# Side-chain substitutions in a minibinder against a flavodoxin domain-containing protein

The target was a flavodoxin domain-containing protein from Eubacteriales, possibly a single domain of the full protein.

Target sequence: MKTVIVYASKYGCTEQCVSILEQHLKSDVSVCEASQAGKLDLQSFDCIIAGASVYALKLRKEMQAFCTQNESLLLQKKLGLFICCSTPLKQADYIDHFYAPALLEHAIAKANFGGEIHLEKMRWGDRMVMKLVEKSPDFQYPHILEKEIQQFASVINNP

Starting binder, 63 residues: MSRKERRLRRYQRRLLRIARRARRRGMDGLAIMAYAEYQNAVPEGSPEAFEALDEVEEILFGN

Computed backbone of the complex, before any changes:
Amino acid sequence: MKTVIVYASKYGCTEQCVSILEQHLKSDVSVCEASQAGKLDLQSFDCIIAGASVYALKLRKEMQAFCTQNESLLLQKKLGLFICCSTPLKQADYIDHFYAPALLEHAIAKANFGGEIHLEKMRWGDRMVMKLVEKSPDFQYPHILEKEIQQFASVINNP
Amino acid sequence: MSRKERRLRRYQRRLLRIARRARRRGMDGLAIMAYAEYQNAVPEGSPEAFEALDEVEEILFGN
């Protein structure tokens, strides 16, 4: 099985998540930035994993473009979808906001890999919300969710 | 009203729509994220910002 991971990142956290994912995949894995994916022969892969960091409730535009431009092909391949979203709350349902419904229905694996918080980039509104969220029993400090990455890889390895 | 102000207002309304839809669907984390983004799109300390914070508090601690 030949697998490609197509990703888009701004701050390096997504690359770290992709590195961890690659370590847990059993197949032959290639890694490519979404902006460079036009140079790949995507048809040659059996499995495509697509994912990106999220900012301001938007998936990276490079990944949005990749998914839009290649939707028909993605629907013909084994598909994994992920996001890297730094959130101080547990949940599994964020990813449905970021991808087209057809891709979400088709994908065999979907996950939020989490991410790191950049305190120097927290805006006033982020800090106000964080003060409330810290009191919640669901609060967890934002981090890379390695268990989510491992579970995602397990599904990809054993469909 | 300038084009820039119109774009900002459209963005603000979109964020509220995302937040309210997420709330209705029981997607509390997404709703909180959308209200947080709304707070950053309105003036700091404005009534709109505190109204959004009240919604976050209701999601987290309301009955």
């Amino acid at each position: 099985m030949k697998t490609v991971i197509v990703y888009a990142s701004k701050y390096g956290c997504t690359e770290q998540c992709v590195s961890i994912l690659e370590q847990h995949l059993k197949s032959d894995v290639s890694v490519c930035e979404a902006s460079q994916a036009g140079k790949l022969d995507l048809q040659s892969f059996d499995c495509i994993i697509a994912g990106a960091s999220v900012y301001a409730l938007k998936l990276r535009k490079e990944m949005q473009a990749f998914c839009t431009q290649n939707e028909s092909l993605l629907l013909q391949k084994k598909l994994g979808l992920f996001i890297c979203c730094s959130t101080p709350l547990k949940q599994a349902d964020y990813i449905d906001h970021f991808y087209a419904p057809a891709l979400l229905e088709h994908a065999i694996a979907k996950a939020n890999f989490g991410g790191e918080i950049h305190l120097e980039k927290m805006r006033w509104g982020d800090r106000m919300v964080m003060k409330l969220v810290e009191k919640s029993p669901d609060f967890q400090y934002p981090h890379i969710l390695e268990k989510e990455i491992q579970q995602f890889a397990s599904v990809i390895n054993n469909p | 009203m300038s084009r820039k102000e119109r774009r900002l207002r459209r963005y603000q309304r979109r964020l509220l729509r995302i937040a309210r839809r997420a709330r209705r669907r029981g997607m509390d984390g997404l709703a909180i994220m959308a209200y947080a983004e709304y707070q950053n799109a309105v003036p700091e300390g404005s009534p709109e910002a505190f109204e959004a914070l009240d919604e976050v508090e209701e999601i987290l601690f309301g009955n």

The target site included a helical stretch bearing W124, G125, D126, M128, V129, L132 and V133, along with helical H97 and loop residues such as A56, L57, D93, Y94 and R123. Each round made one substitution in the baseline, the best design up to that point. All structures, and all judgments of whether binding rose, fell or held, came from computation rather than measurement.

## Binder helices 2 and 3

Round 1 changed Q to M at position 39, in helix 2, and computed binding went up. Glutamine had rested against target G125, while methionine also reached W124 and M128. A flexible, nonpolar chain probably suited this hydrophobic patch, outweighing the loss of binder E44's hydrogen bond to target W124 and binder E57's contact with target L132. M39 entered the baseline.

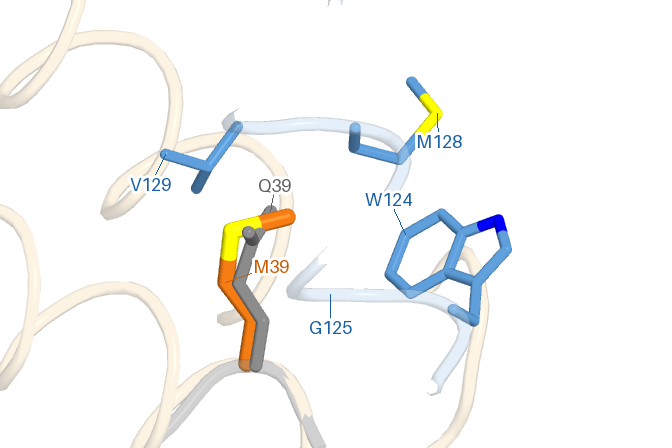
Q to M at position 39 beside W124, G125, M128 and V129, with the old side chain gray, the new one orange and target residues blue. Throughout, dashed lines are the polar contacts of just the one model drawn; the discussion ignores those that don't recur across predictions.

In round 2, F to Y at position 50, in helix 3, left computed binding about the same. Both rings lay against target W124, and the added hydroxyl found no partner on the target. F50 was retained.

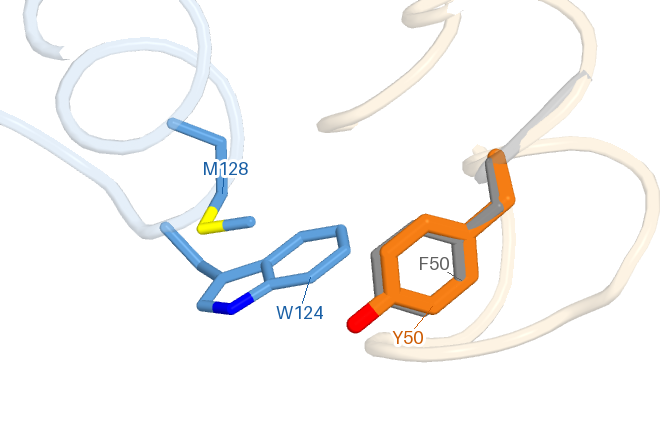
F to Y at position 50, with target W124 and M128.

Computed binding held steady in round 3, with D to S at position 28 in helix 2. Aspartate had no stable target contact and serine only grazed target Q91, suggesting a peripheral position. The baseline kept D28.

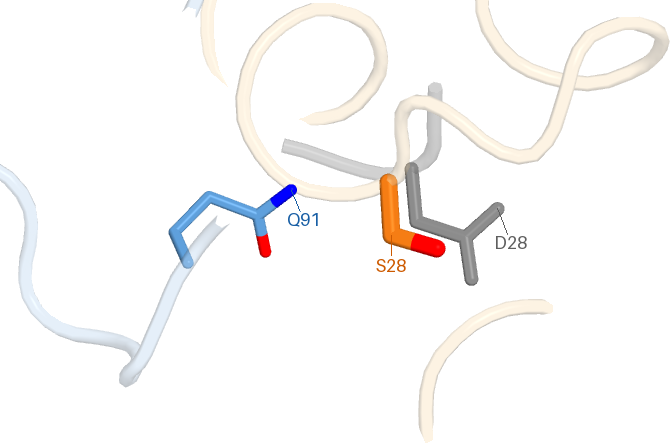
D to S at position 28, with target Q91.

Round 4 tested F to M at position 50, with little change in computed binding. Methionine only brushed target W124, so the fuller aromatic contact seemed dispensable. The substitution was not adopted.

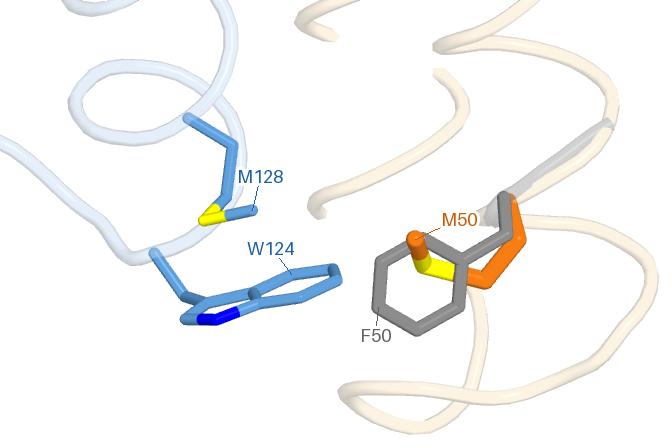
F to M at position 50, with target W124 and M128.

L to M at position 53, in helix 3, left computed binding level in round 5. Methionine preserved leucine's contacts with target M128 and L132 but not V129, and binder F50 lost contact with target W124. These losses were apparently tolerable, and L53 stayed.

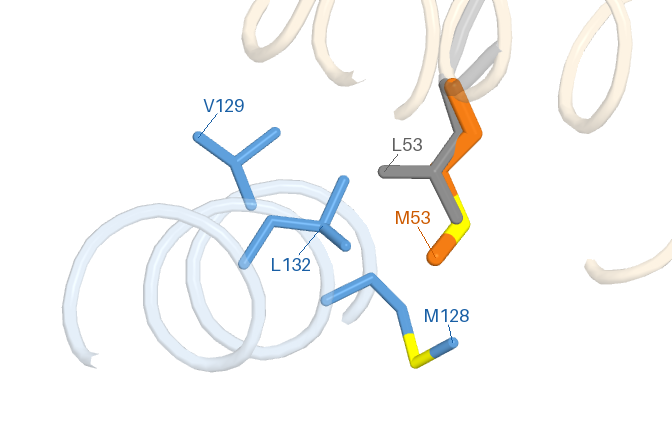
L to M at position 53, with target M128, V129 and L132.

## Around target L57

Computed binding went down in round 6, with M to R at position 33 in helix 2. Methionine had nestled against target L57, C85 and Y94, whereas arginine kept only L57. A long, charged side chain probably fitted these uncharged neighbours poorly, and it was rejected.

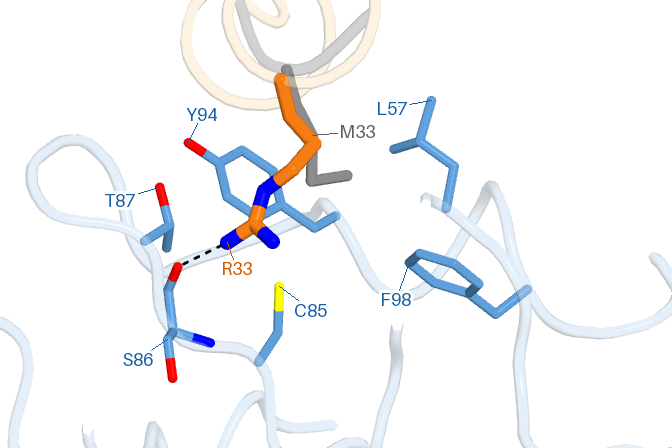
M to R at position 33, with target L57, C85, Y94 and nearby residues.

Round 7 introduced L to W at position 15, in helix 1, and computed binding went down sharply. Leucine had only skimmed target L57, while tryptophan pressed against it, and binder E37 no longer lay near target D126. The large ring may have disturbed the neighbouring fit, though the contacts did not establish this. L15 remained.

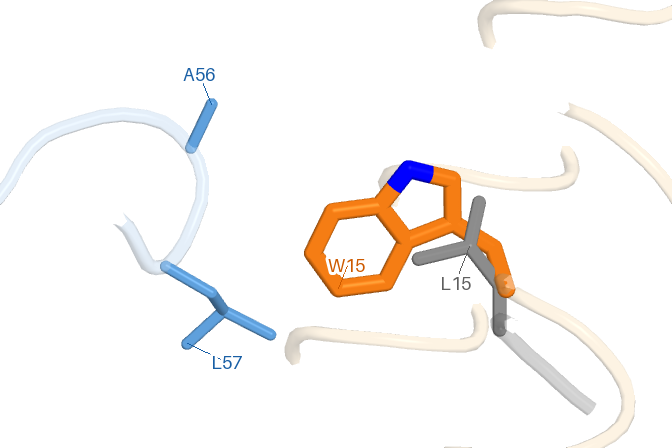
L to W at position 15, with target A56 and L57.

## The C-terminal part of helix 3

In round 8, E to A at position 57 made no appreciable difference to computed binding. Either residue only grazed target L132, so the glutamate appeared to contribute little. Elsewhere, binder F61 met target L132 and binder L30 lost target Y94. The baseline was unchanged.

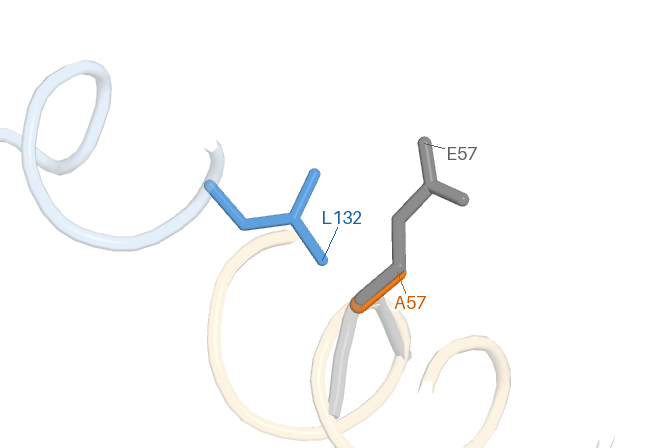
E to A at binder position 57, with target L132.

L to S at position 60 also preserved computed binding, in round 9. Leucine had lain against target L89, L132 and V133, while the small, polar serine only brushed L89, V133 and S136. New contacts from binder E57 and F61 to target L132 may have compensated. L60 was kept.

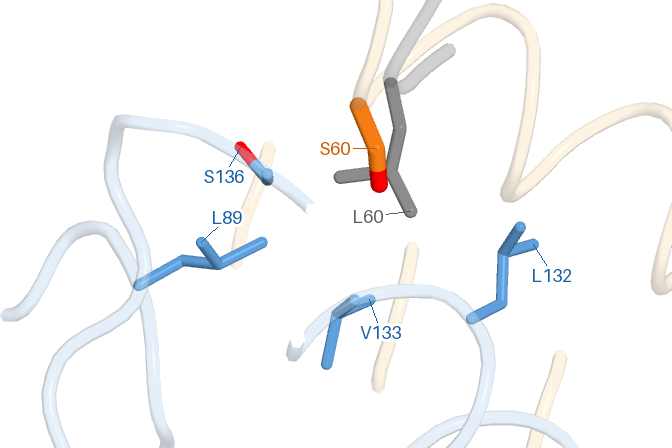
L to S at position 60, with target L89, L132, V133 and S136.

## Helix 2 and the preceding loop

Round 10 changed N to W at position 40, and computed binding went down steeply. Asparagine had hydrogen-bonded to target D126 and the backbone of G125. Tryptophan kept the contact with target R123 but neither bond, suggesting that this spot needed a compact polar group. It was discarded.

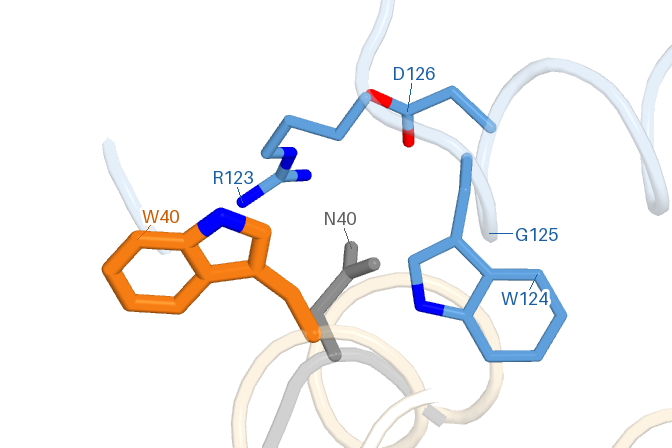
N to W at position 40, with target R123, W124, G125 and D126.

With M to N at loop position 27, computed binding went up in round 11. Methionine had made only glancing contact with target D93, whereas asparagine hydrogen-bonded to its backbone. The short amide probably suited this target loop better than a nonpolar chain. N27 joined M39 in the baseline.

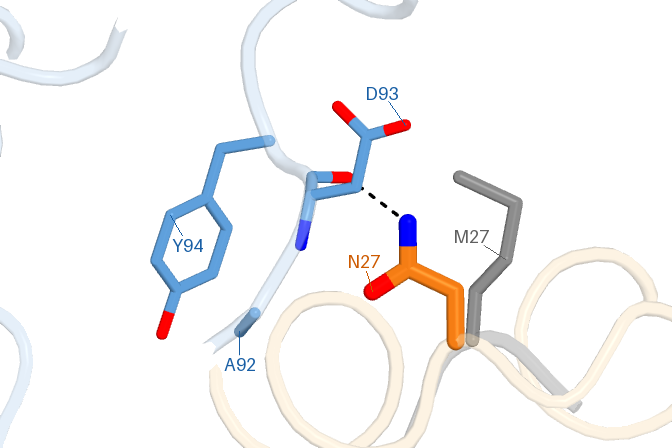
M to N at position 27, with target A92, D93 and Y94.

In round 12, M to Y at position 39 sent computed binding far down. The complex could not be modelled reliably, so tyrosine's contacts were unknown. Its rigid ring may not have fitted where methionine lay across target W124, G125 and M128. M39 stayed.

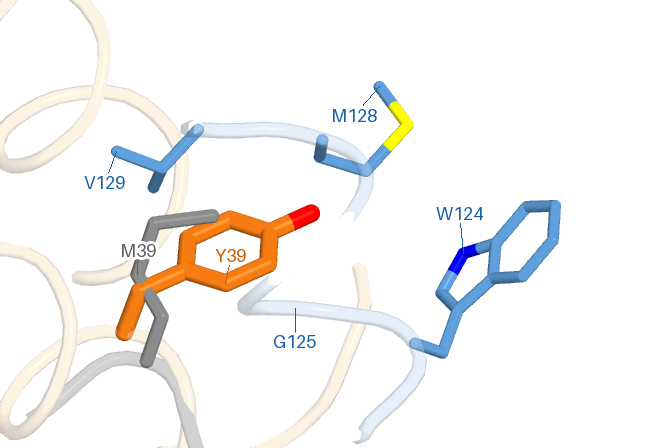
M to Y at position 39, with target W124, G125, M128 and V129.

Computed binding went down in round 13, with I to A at position 32. Isoleucine had lightly touched target L89, V129 and V133, and alanine made no lasting contact. Even loose hydrophobic filling seemed useful here, although isoleucine may also have supported the binder's own fold. I32 was retained.

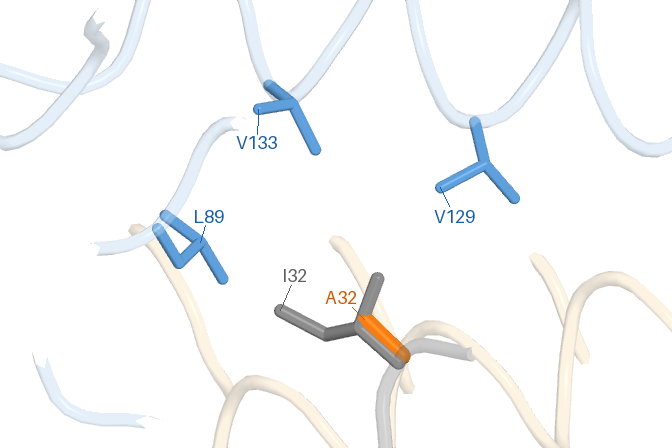
I to A at position 32, with target L89, V129 and V133.

## The N-terminal part of helix 3

Round 14 tried F to E at position 50, and computed binding was essentially unchanged. Glutamate gave up the contact with target W124 altogether. Since aromatic, aliphatic and acidic residues had fared alike, the position appeared permissive. F50 remained.

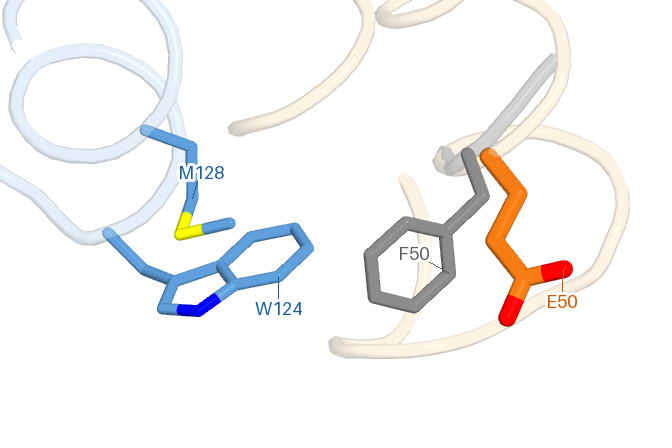
F to E at position 50, with target W124 and M128.

L to G at position 53 left computed binding about level in round 15. Leucine's contacts with target M128, V129 and L132 shrank to a light touch on L132, and binder F50 lost target W124. The contacts did not explain this tolerance, particularly as glycine tends to destabilize helices. L53 was kept.

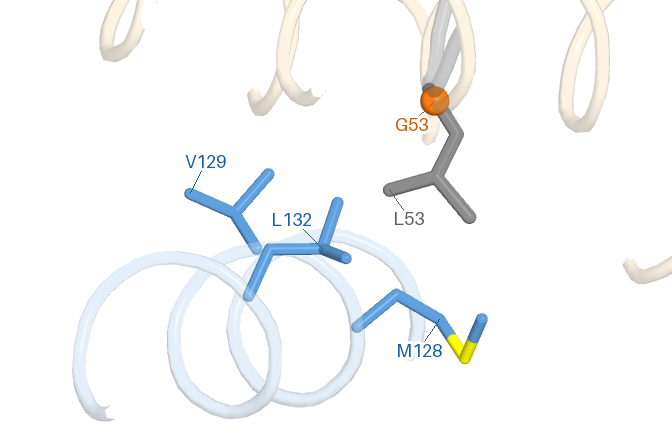
L to G at position 53, with target M128, V129 and L132.

## Facing target R123, Y94 and V129

In round 16, N to H at position 40 brought computed binding down. Histidine hydrogen-bonded to target R123 and the backbones of G125 and D126, but lacked asparagine's bond to the D126 side chain, and binder A36 lost target V129. As with tryptophan, the ring may have been too bulky or missed a specific pairing. N40 stayed.

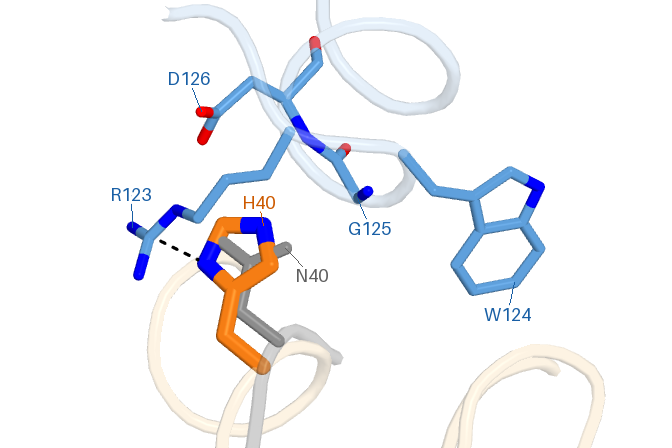
N to H at position 40, with target R123, W124, G125 and D126.

Round 17 changed M to H at position 33, and computed binding went up. Histidine kept the contacts with target L57 and Y94 and added a hydrogen bond to Y94, although it lost C85 and binder I18 lost target L57. Unlike arginine, this compact, usually neutral ring seemed able to pack and bond at once. H33 entered the baseline.

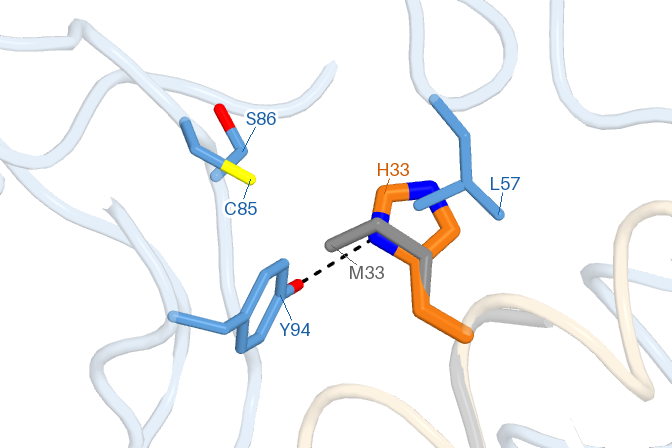
M to H at position 33, with target L57, C85, S86 and Y94.

Computed binding went down markedly in round 18, with V to W at position 56 in helix 3. Valine had touched target V129 and L132, but tryptophan kept only L132. Binder L53 lost target V129 and binder E37 lost target L57, while binder I18, I32 and H33 gained contacts. This reshuffling suggested that the bulky ring had shifted the interface, and it was rejected.

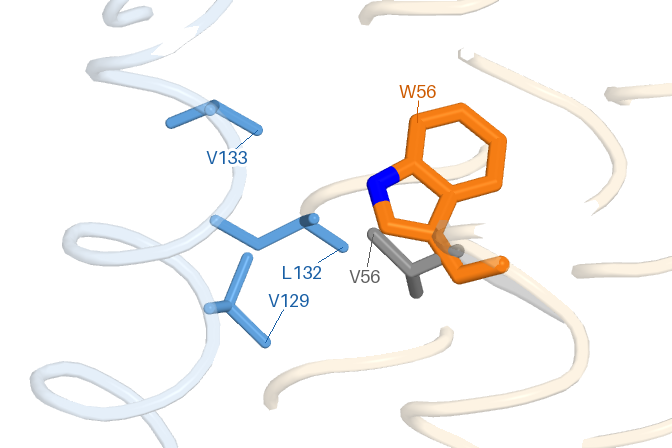
V to W at binder position 56, with target V129, L132 and V133.

In round 19, E to Q at position 37, in helix 2, drove computed binding far down. Glutamine still lay against target A56 and L57, but hydrogen bonds to R123 and D126 replaced the salt bridge to R123. That charge pair evidently outweighed any repulsion from the nearby target D126. E37 was retained.

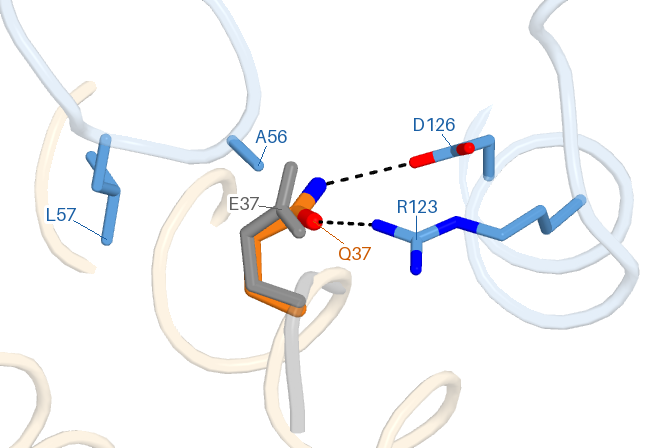
E to Q at position 37, with target A56, L57, R123 and D126.

## What the target favored

The best design carried M to N at position 27, M to H at position 33 and Q to M at position 39. Its computed binding was far above that of the start, and its interface was predicted with confidence, although the bond from binder N27 to target D93 was not evident in the final model.

Final binder: MSRKERRLRRYQRRLLRIARRARRRGNDGLAIHAYAEYMNAVPEGSPEAFEALDEVEEILFGN

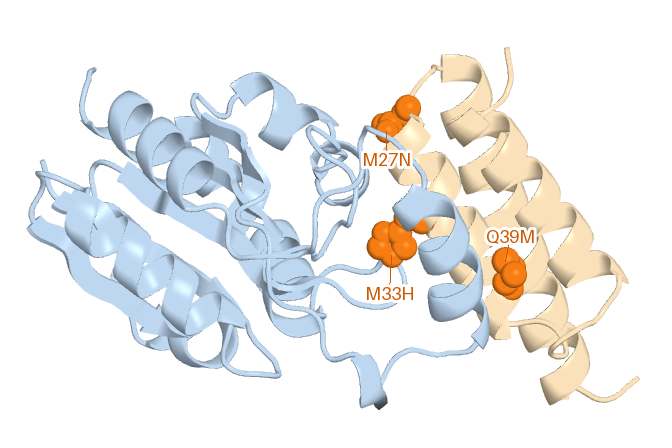
The final complex, with the target pale blue, the binder pale orange and side chains that differ from the start as orange spheres.

The predictions placed most of the side-chain requirements on binder helix 2. They favored an acid at position 37 to pair with target R123, and a compact amide at 40 for target G125 and D126. They also favored a flexible hydrophobic chain at 39 across target W124 and M128, histidine at 33 against target Y94, and more nonpolar bulk than alanine at 32. Outside that helix, asparagine at 27 and a small hydrophobic residue at 56 were preferred.

Binder positions 28, 50, 53, 57 and 60 tolerated the individual substitutions tried, even where contacts were lost. The predictions argued against large aromatics at 15, 39, 40 and 56, histidine at 40, arginine at 33 and removal of the charge at 37.